# Designing a nanobody against an S24 family peptidase

A protein surface built from strands poses a double chemical problem: its exposed backbone needs hydrogen-bond partners in place of water, while its nonpolar side chains need a complementary shape to cover them. The site on this target, an S24 family peptidase from Streptococcus salivarius, has both features. All structures and binding outcomes here are computed predictions, and none has been measured in an experiment.

Target sequence: MPVHDIAFKVVGDSLEPSFFDDEVMFVMKDSVLRTGDICIVRLKCQYHVMKVSQNKDNGDILLNSLNSSKVPNTLSEKDDFTIFGKVVFM

Starting nanobody: EVQLQASGGGFVQPGGSLRLSCAASGYDLSTSVVGWFRQAPGKEREFVSAISGGGSGRTYYADSVKGRFTISRDNSKNTVYLQMNSLRAEDTATYYCAPGAEDASGSVLLVVDYWGQGTQVTVSS

The two are predicted to dock like this:
């Protein structure tokens, strides 16, 4: 079990294949985000599980949904969201 | 600090019914995800049911309880209920409620890394 601030059990299959139903997701708050990290953000009273990437042209941080059928599909620094935390793995 | 209190457990015969309650102080359950887990002695805590926030709250059930258990919310009492019907010996466990969040994709995330007070349900003839 990694060091974490909060742990969640995933119920449902909407985050597959990244997280399966019944899997435990460990989250750290106050973490530095790097390309490839998975994070949880809050946008307009909803939570989104997103993957961190970087715009190659200007170096800006982008967040992409784990499921391409979800909305919003991509968030940038211009969008009004807050970082809840970073998902951590063993 | 958020405190969720599970109650309503008891001793019941097979085929009987119980209604469990999950209440909070200082926390608004009307917009929150609430889930139920149970744990029998010597077994891991298992998911039972969850209800998402908002007025049309989506419900989730473990296959083992689907059709027998019903989760509901009474916003006027800031309380979530688990109605358990057609109870079986294998439903014997300590039942816990936990808070959570609903991901925009439709999955729910239930907090699992602390052990609050549970309520004992014993199903025996």

Residues are numbered sequentially along each chain, not by an antibody scheme. The binder starts out using mainly its third binding loop, CDR3, where Val108, Leu110 and Val112 pair backbone to backbone with target Val11, Lys9 and Ala7. Each step mutates the template, the best design so far, and is compared with it. Mutations carry forward only when a step improves on the template.

1. What does A101W + D103Y + S107Y + D113L do to CDR3? It is predicted to be very harmful. In the template, binder Ala101 touches target Tyr47, while binder Asp103, Ser107 and Asp113 hydrogen-bond to the target backbone at Val49, Ser14 and Ala7. The variant has no reliable placement, so crowding and lost hydrogen bonds are only likely explanations.

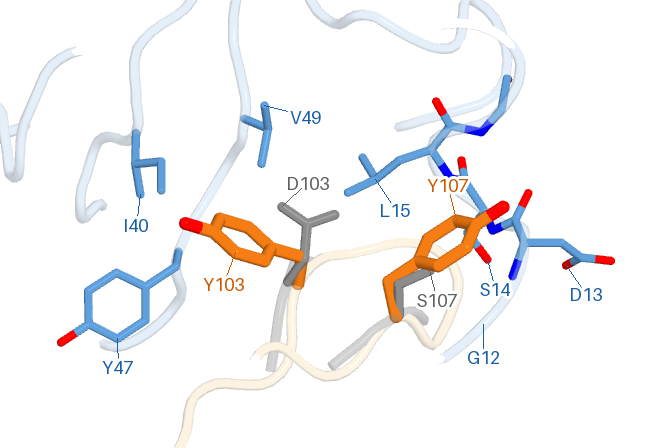
S107Y + D103Y laid onto the template's pose, with old side chains gray, new ones orange and target residues, including Ser14, Leu15 and Val49, blue. In every panel, a dashed line is a polar contact in that particular model; the discussion ignores those that don't recur across predictions.

2. How does S105R + G106S fare in the middle of CDR3? The pair is predicted to be harmful. Binder Ser106 gains a hydrogen bond to target Ser14, but binder residue 105 loses its own. The new arginine also brings a positive charge close to target Lys70, and that repulsion may outweigh the gain.

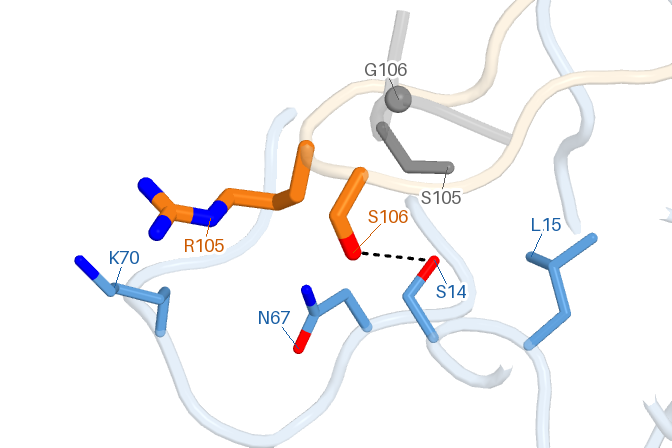
S105R + G106S beside target Ser14 and Lys70.

3. What follows from D103K + G106N + S107M + V111I, all in CDR3? The predicted effect is severely harmful, and no binding arrangement can be trusted. Lysine reverses the charge of binder Asp103, which bonded to the backbone of target Val49, and methionine needs more room than serine beside target Gly12 and Leu15. Either could contribute.

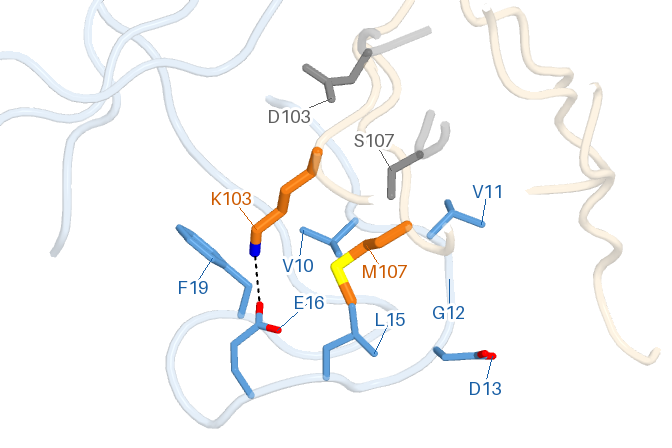
S107M + D103K with target Val11, Gly12, Leu15 and Glu16.

4. What happens with L109I + L110V in the paired stretch of CDR3? This step is predicted to be harmful. Binder Ile109 keeps target Phe8, Val10 and Met25 and also reaches Ile40 and Val49. The shorter binder Val110, however, lets go of target Val11, and hydrogen bonds to target Ser14 and His4 disappear. New contacts, including some from the binder's CDR1 region, apparently fail to compensate.

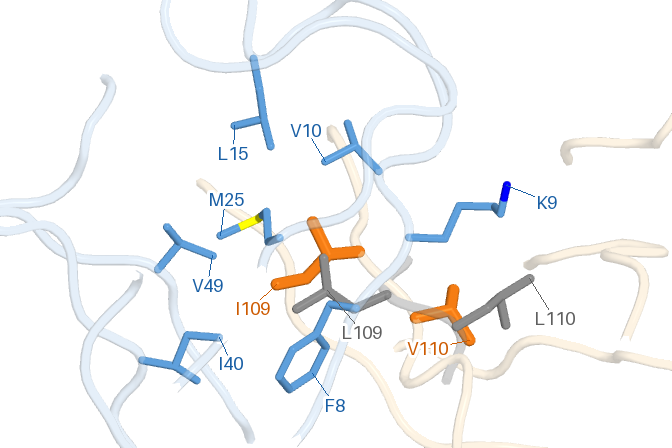
L109I + L110V with target Phe8, Val10, Met25, Ile40 and Val49.

5. How does the binder respond to G57V + A104V + L109E + D113V, spanning CDR2 and CDR3? The combination is predicted to be highly harmful, leaving the binder's position uncertain. Binder Leu109 lay against target Phe8, Val10 and Met25. Burying a charged glutamate in that oily patch would probably be costly, although the other mutations may share the blame.

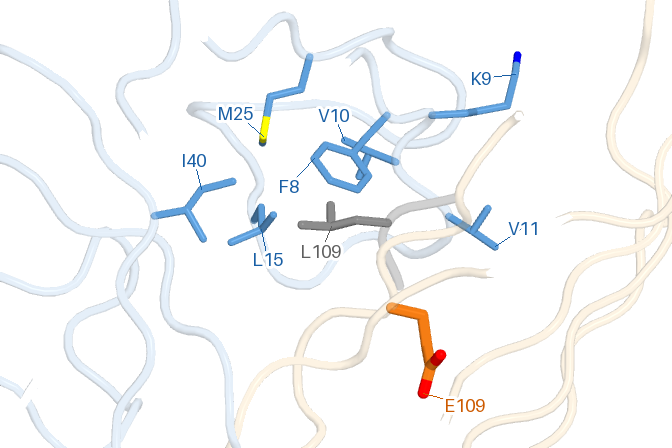
L109E laid onto the template's pose, near target Phe8, Val10 and Met25.

6. What comes of the polar CDR3 exchanges D103S + S107N? Together they are predicted to be harmful. Binder Asn107 stays against target Gly12 and Leu15, bonding to the backbone of target Val11 instead of Ser14. Binder Ser103 loses the aspartate's hydrogen bond to target Val49, perhaps because serine is too short to reach.

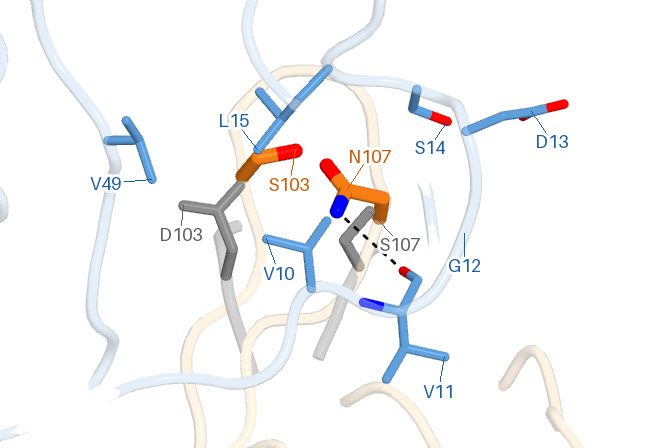
S107N + D103S with target Val11, Ser14, Leu15 and Val49.

7. Where does S107W + D113M take CDR3? The prediction is a strongly harmful change, with no dependable bound structure. Tryptophan may be too large for the serine's place beside target Gly12 and Leu15. Methionine, meanwhile, is a poor substitute for an aspartate that hydrogen-bonded to target His4 and Ala7.

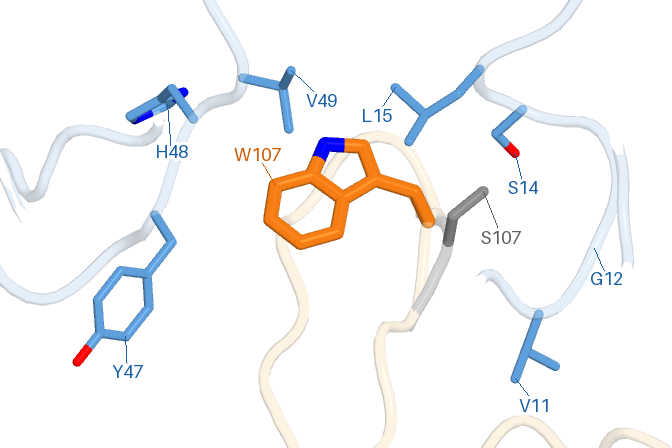
S107W with target Gly12, Ser14, Leu15 and Tyr47.

8. What is the effect of T31D + G53S + S107A + V108L, spread over all three binding loops? The set is predicted to be helpful and becomes the template. Binder Ala107 still touches target Leu15 and bonds to target Ser14 through its own backbone, suggesting that a small residue can manage here without a hydroxyl. Binder Leu108 keeps the backbone pairing with target Val11, while binder residues 31 and 53 make no lasting contact. No single mutation can be credited.

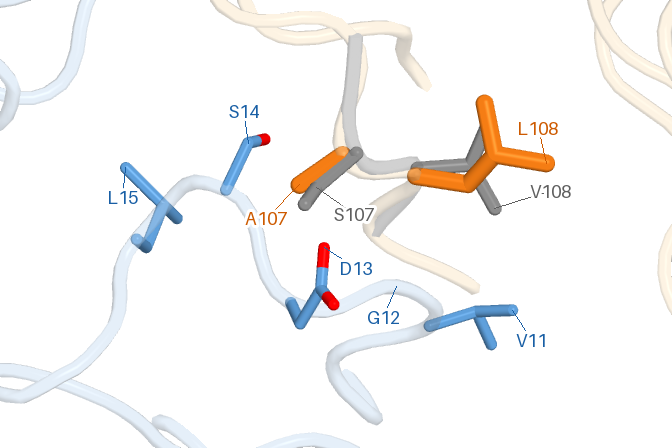
S107A + V108L beside target Val11, Ser14 and Leu15.

9. What do V33A + S52G, in CDR1 and CDR2, bring? They are predicted to be helpful, and both join the template. Neither binder position holds a contact with the target before or after, so contacts do not explain the gain. Smaller side chains might give CDR3 room to settle.

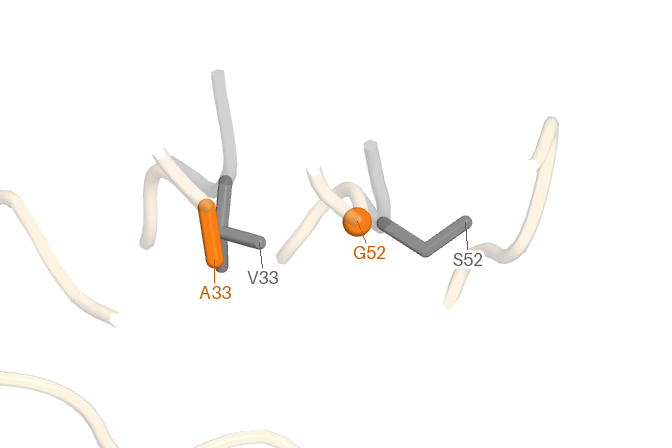
V33A + S52G, with no target residue close enough to draw.

10. How does CDR3 take G106V + L110V? These mutations are predicted to be very harmful, and the binder cannot be placed with confidence. Binder Gly106 only grazed target Ser14, but its flexibility may help the loop turn. Valine at binder position 110 may again fall short of target Val11, as in step 4.

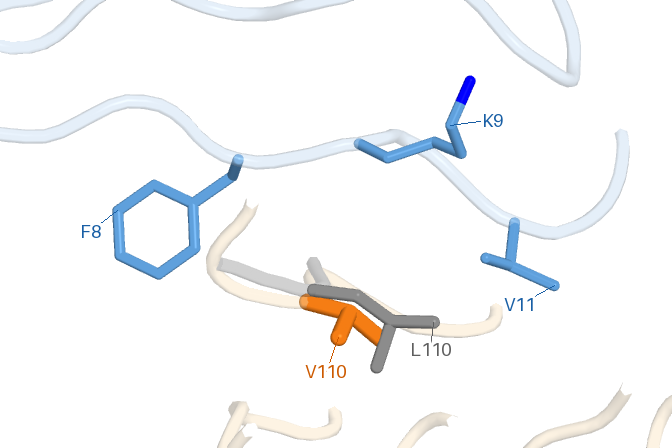
L110V with target Phe8, Lys9 and Val11.

11. What about L109M + D113L in CDR3? A markedly harmful result is predicted. Binder Met109 trades target Val10 for Val49. Binder Leu113 still touches target His4 and Ala7, but its hydrocarbon side chain cannot form the aspartate's hydrogen bonds to them. Binder Ser105 and Ala107 also lose bonds to target Ser14, suggesting a disturbance that spreads along the loop.

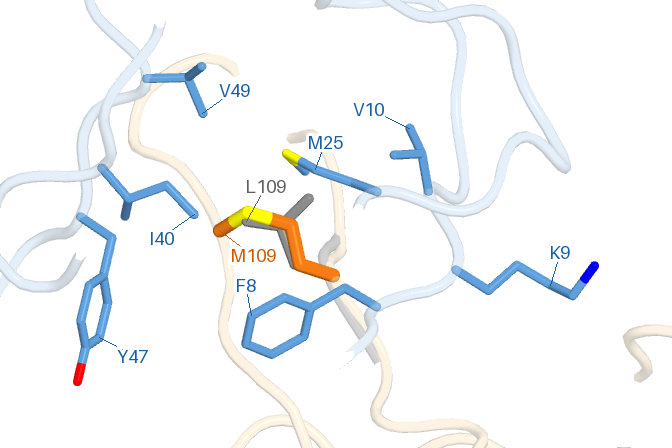
L109M among target Phe8, Val10, Met25 and Val49.

12. What results from A33V + A107S + L108V + V112A, which restores three starting residues and shortens a fourth? It is predicted to be severely harmful. The backbone pairing survives, but binder Ala112 no longer packs against target Lys9, and binder Ser107 returns to its earlier bond with target Ser14. These modest changes do not fully explain so large a loss, and undoing parts of steps 8 and 9 may also matter.

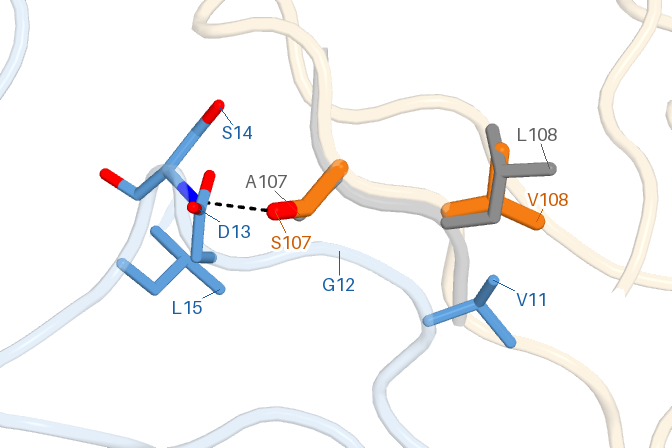
A107S + L108V beside target Val11, Ser14 and Leu15.

13. How does S105Y + L109V turn out in CDR3? This pair is predicted to be strongly harmful. Binder Tyr105 leaves target Ser14 for Lys70 and Val71, and the smaller binder Val109 no longer reaches target Met25. Hydrogen bonds to the target backbone at Tyr47 and Val49 also vanish, so the tyrosine's new contacts seem a poor exchange.

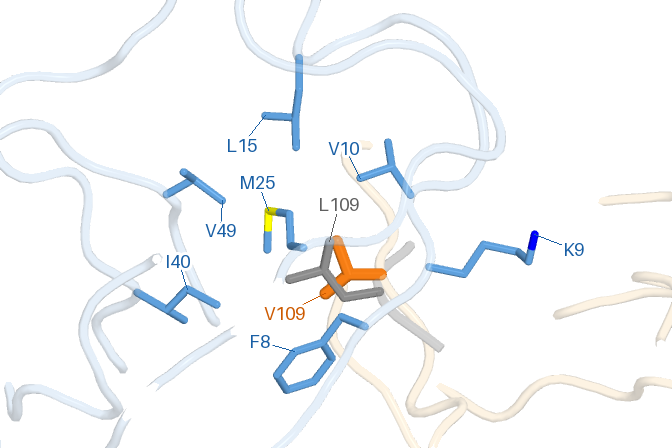
L109V with target Phe8, Val10 and Met25.

14. What happens when L108H + L110D makes CDR3 more polar? The change is predicted to be highly harmful and yields no credible bound arrangement. The two binder leucines paired with the target backbone, and Leu110 also covered target Val11. Aspartate favors strands poorly and is costly to remove from water, which may outweigh any attraction to target Lys9.

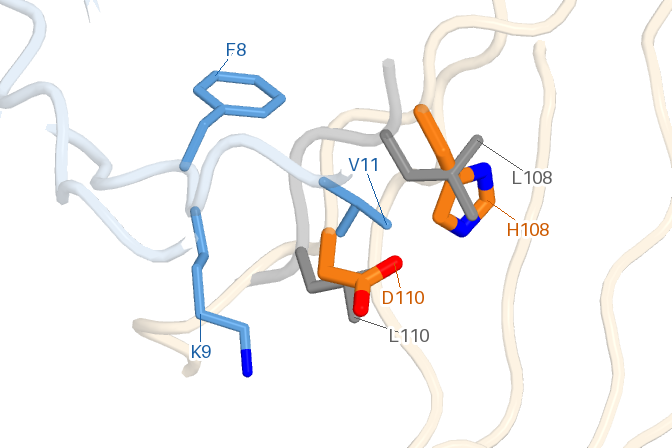
L110D + L108H with target Phe8, Lys9 and Val11.

15. How do the aromatic CDR3 mutations L110W + D113F fare? They are predicted to be very harmful, with the binding geometry left unresolved. Phenylalanine cannot supply the hydrogen bonds that binder Asp113 made to target His4 and Ala7. Tryptophan may also fit less neatly than leucine over target Val11.

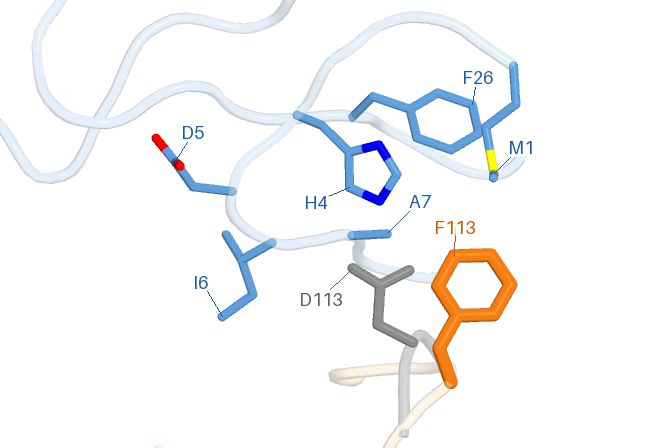
D113F near target His4, Ile6 and Ala7.

16. What does G106I + A107L + L110G + V112F do along CDR3? Its predicted effect is severely harmful, and no trustworthy complex emerges. Glycine removes the binder side chain that covered target Val11, while larger residues replace those beside target Leu15 and Phe8. A gap in one place and crowding in others are plausible causes.

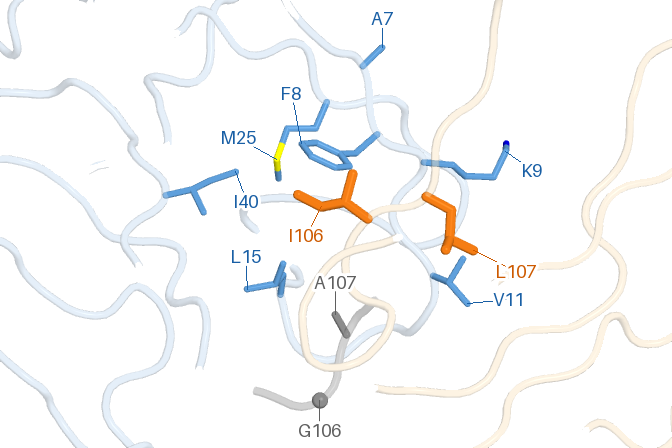
A107L + G106I laid onto the template's pose, with target Phe8, Val11 and Leu15.

17. What follows from S32Y + A101I, in CDR1 and CDR3? The pair is predicted to be helpful and enters the template. Binder Ala101 touched only target Tyr47, whereas Ile101 also reaches target Phe8 and Phe84. Binder residue 32 makes no lasting contact in either form. Fuller nonpolar packing against the aromatic rings is a likely reason, though the two mutations are not tested apart.

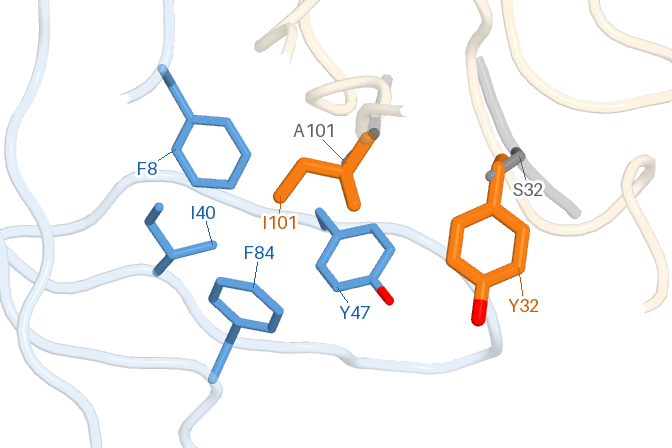
A101I + S32Y with target Phe8, Tyr47 and Phe84.

18. How does CDR3 respond to A107F + L110Y? The outcome is predicted to be strongly harmful. The binder shifts, so that its Phe107 takes over from Leu108 in pairing with target Val11, and its Tyr110 moves onto target Ile6 and Phe8. Binder Ile101 loses target Phe84. The rings appear to be accommodated by sliding the loop out of its earlier alignment.

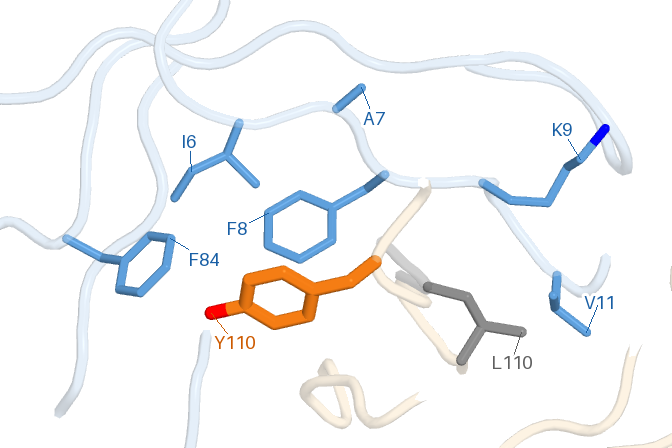
L110Y with target Ile6, Phe8 and Val11.

19. What comes of S105P + L108G + L110D + V111Y in CDR3? This set is predicted to be very harmful, giving no reliable fit to the target. Proline lacks the hydroxyl and backbone NH of binder Ser105, which hydrogen-bonded to target Ser14. Glycine and aspartate may destabilize the paired stretch, and tyrosine may crowd target Phe8, but their effects cannot be separated.

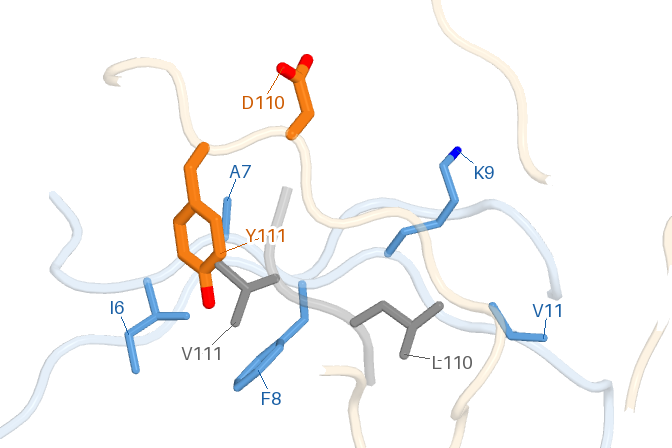
V111Y + L110D laid onto the template's pose, with target Ile6, Phe8, Lys9 and Val11.

The best design is the template from step 17, carrying T31D + S32Y + V33A + S52G + G53S + A101I + S107A + V108L. It is predicted to be far better than the starting nanobody, and its interface is modelled with confidence.

Final nanobody: EVQLQASGGGFVQPGGSLRLSCAASGYDLSDYAVGWFRQAPGKEREFVSAIGSGGSGRTYYADSVKGRFTISRDNSKNTVYLQMNSLRAEDTATYYCAPGIEDASGALLLVVDYWGQGTQVTVSS

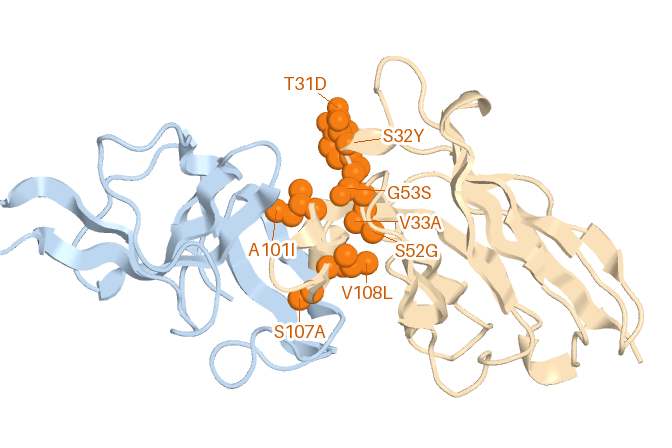
The whole final complex, with the target pale blue, the binder pale orange and side chains that differ from the start as orange spheres.

Against this target, the predictions favor a CDR3 that lies alongside the target strand, with binder residues 108, 110 and 112 pairing with target Val11, Lys9 and Ala7. Mid-sized aliphatic side chains suit this stretch: binder Leu109 against target Phe8, Val10 and Met25, binder Leu110 over target Val11, and binder Val112 across target Ala7 to Lys9. The binder's framework supports it through Phe37, Phe47 and Tyr60, and its Ile101 meets the target's aromatic cluster of Phe8, Tyr47 and Phe84.

Around that core, the predictions favor small binder residues near target Ser14 and Leu15, namely Ser105, Gly106 and Ala107. They also favor keeping binder Asp103 and Asp113, which bond to the target backbone at Val49 and Ala7, and the small Ala33 and Gly52 away from the interface.

Because every step combines mutations, these preferences are inferred from patterns. On that evidence, the predictions favor binders that avoid bulk at positions 105 to 107, charge at 109 or 110, smaller or aromatic replacements at 110 and 112, and a nonpolar side chain at 113.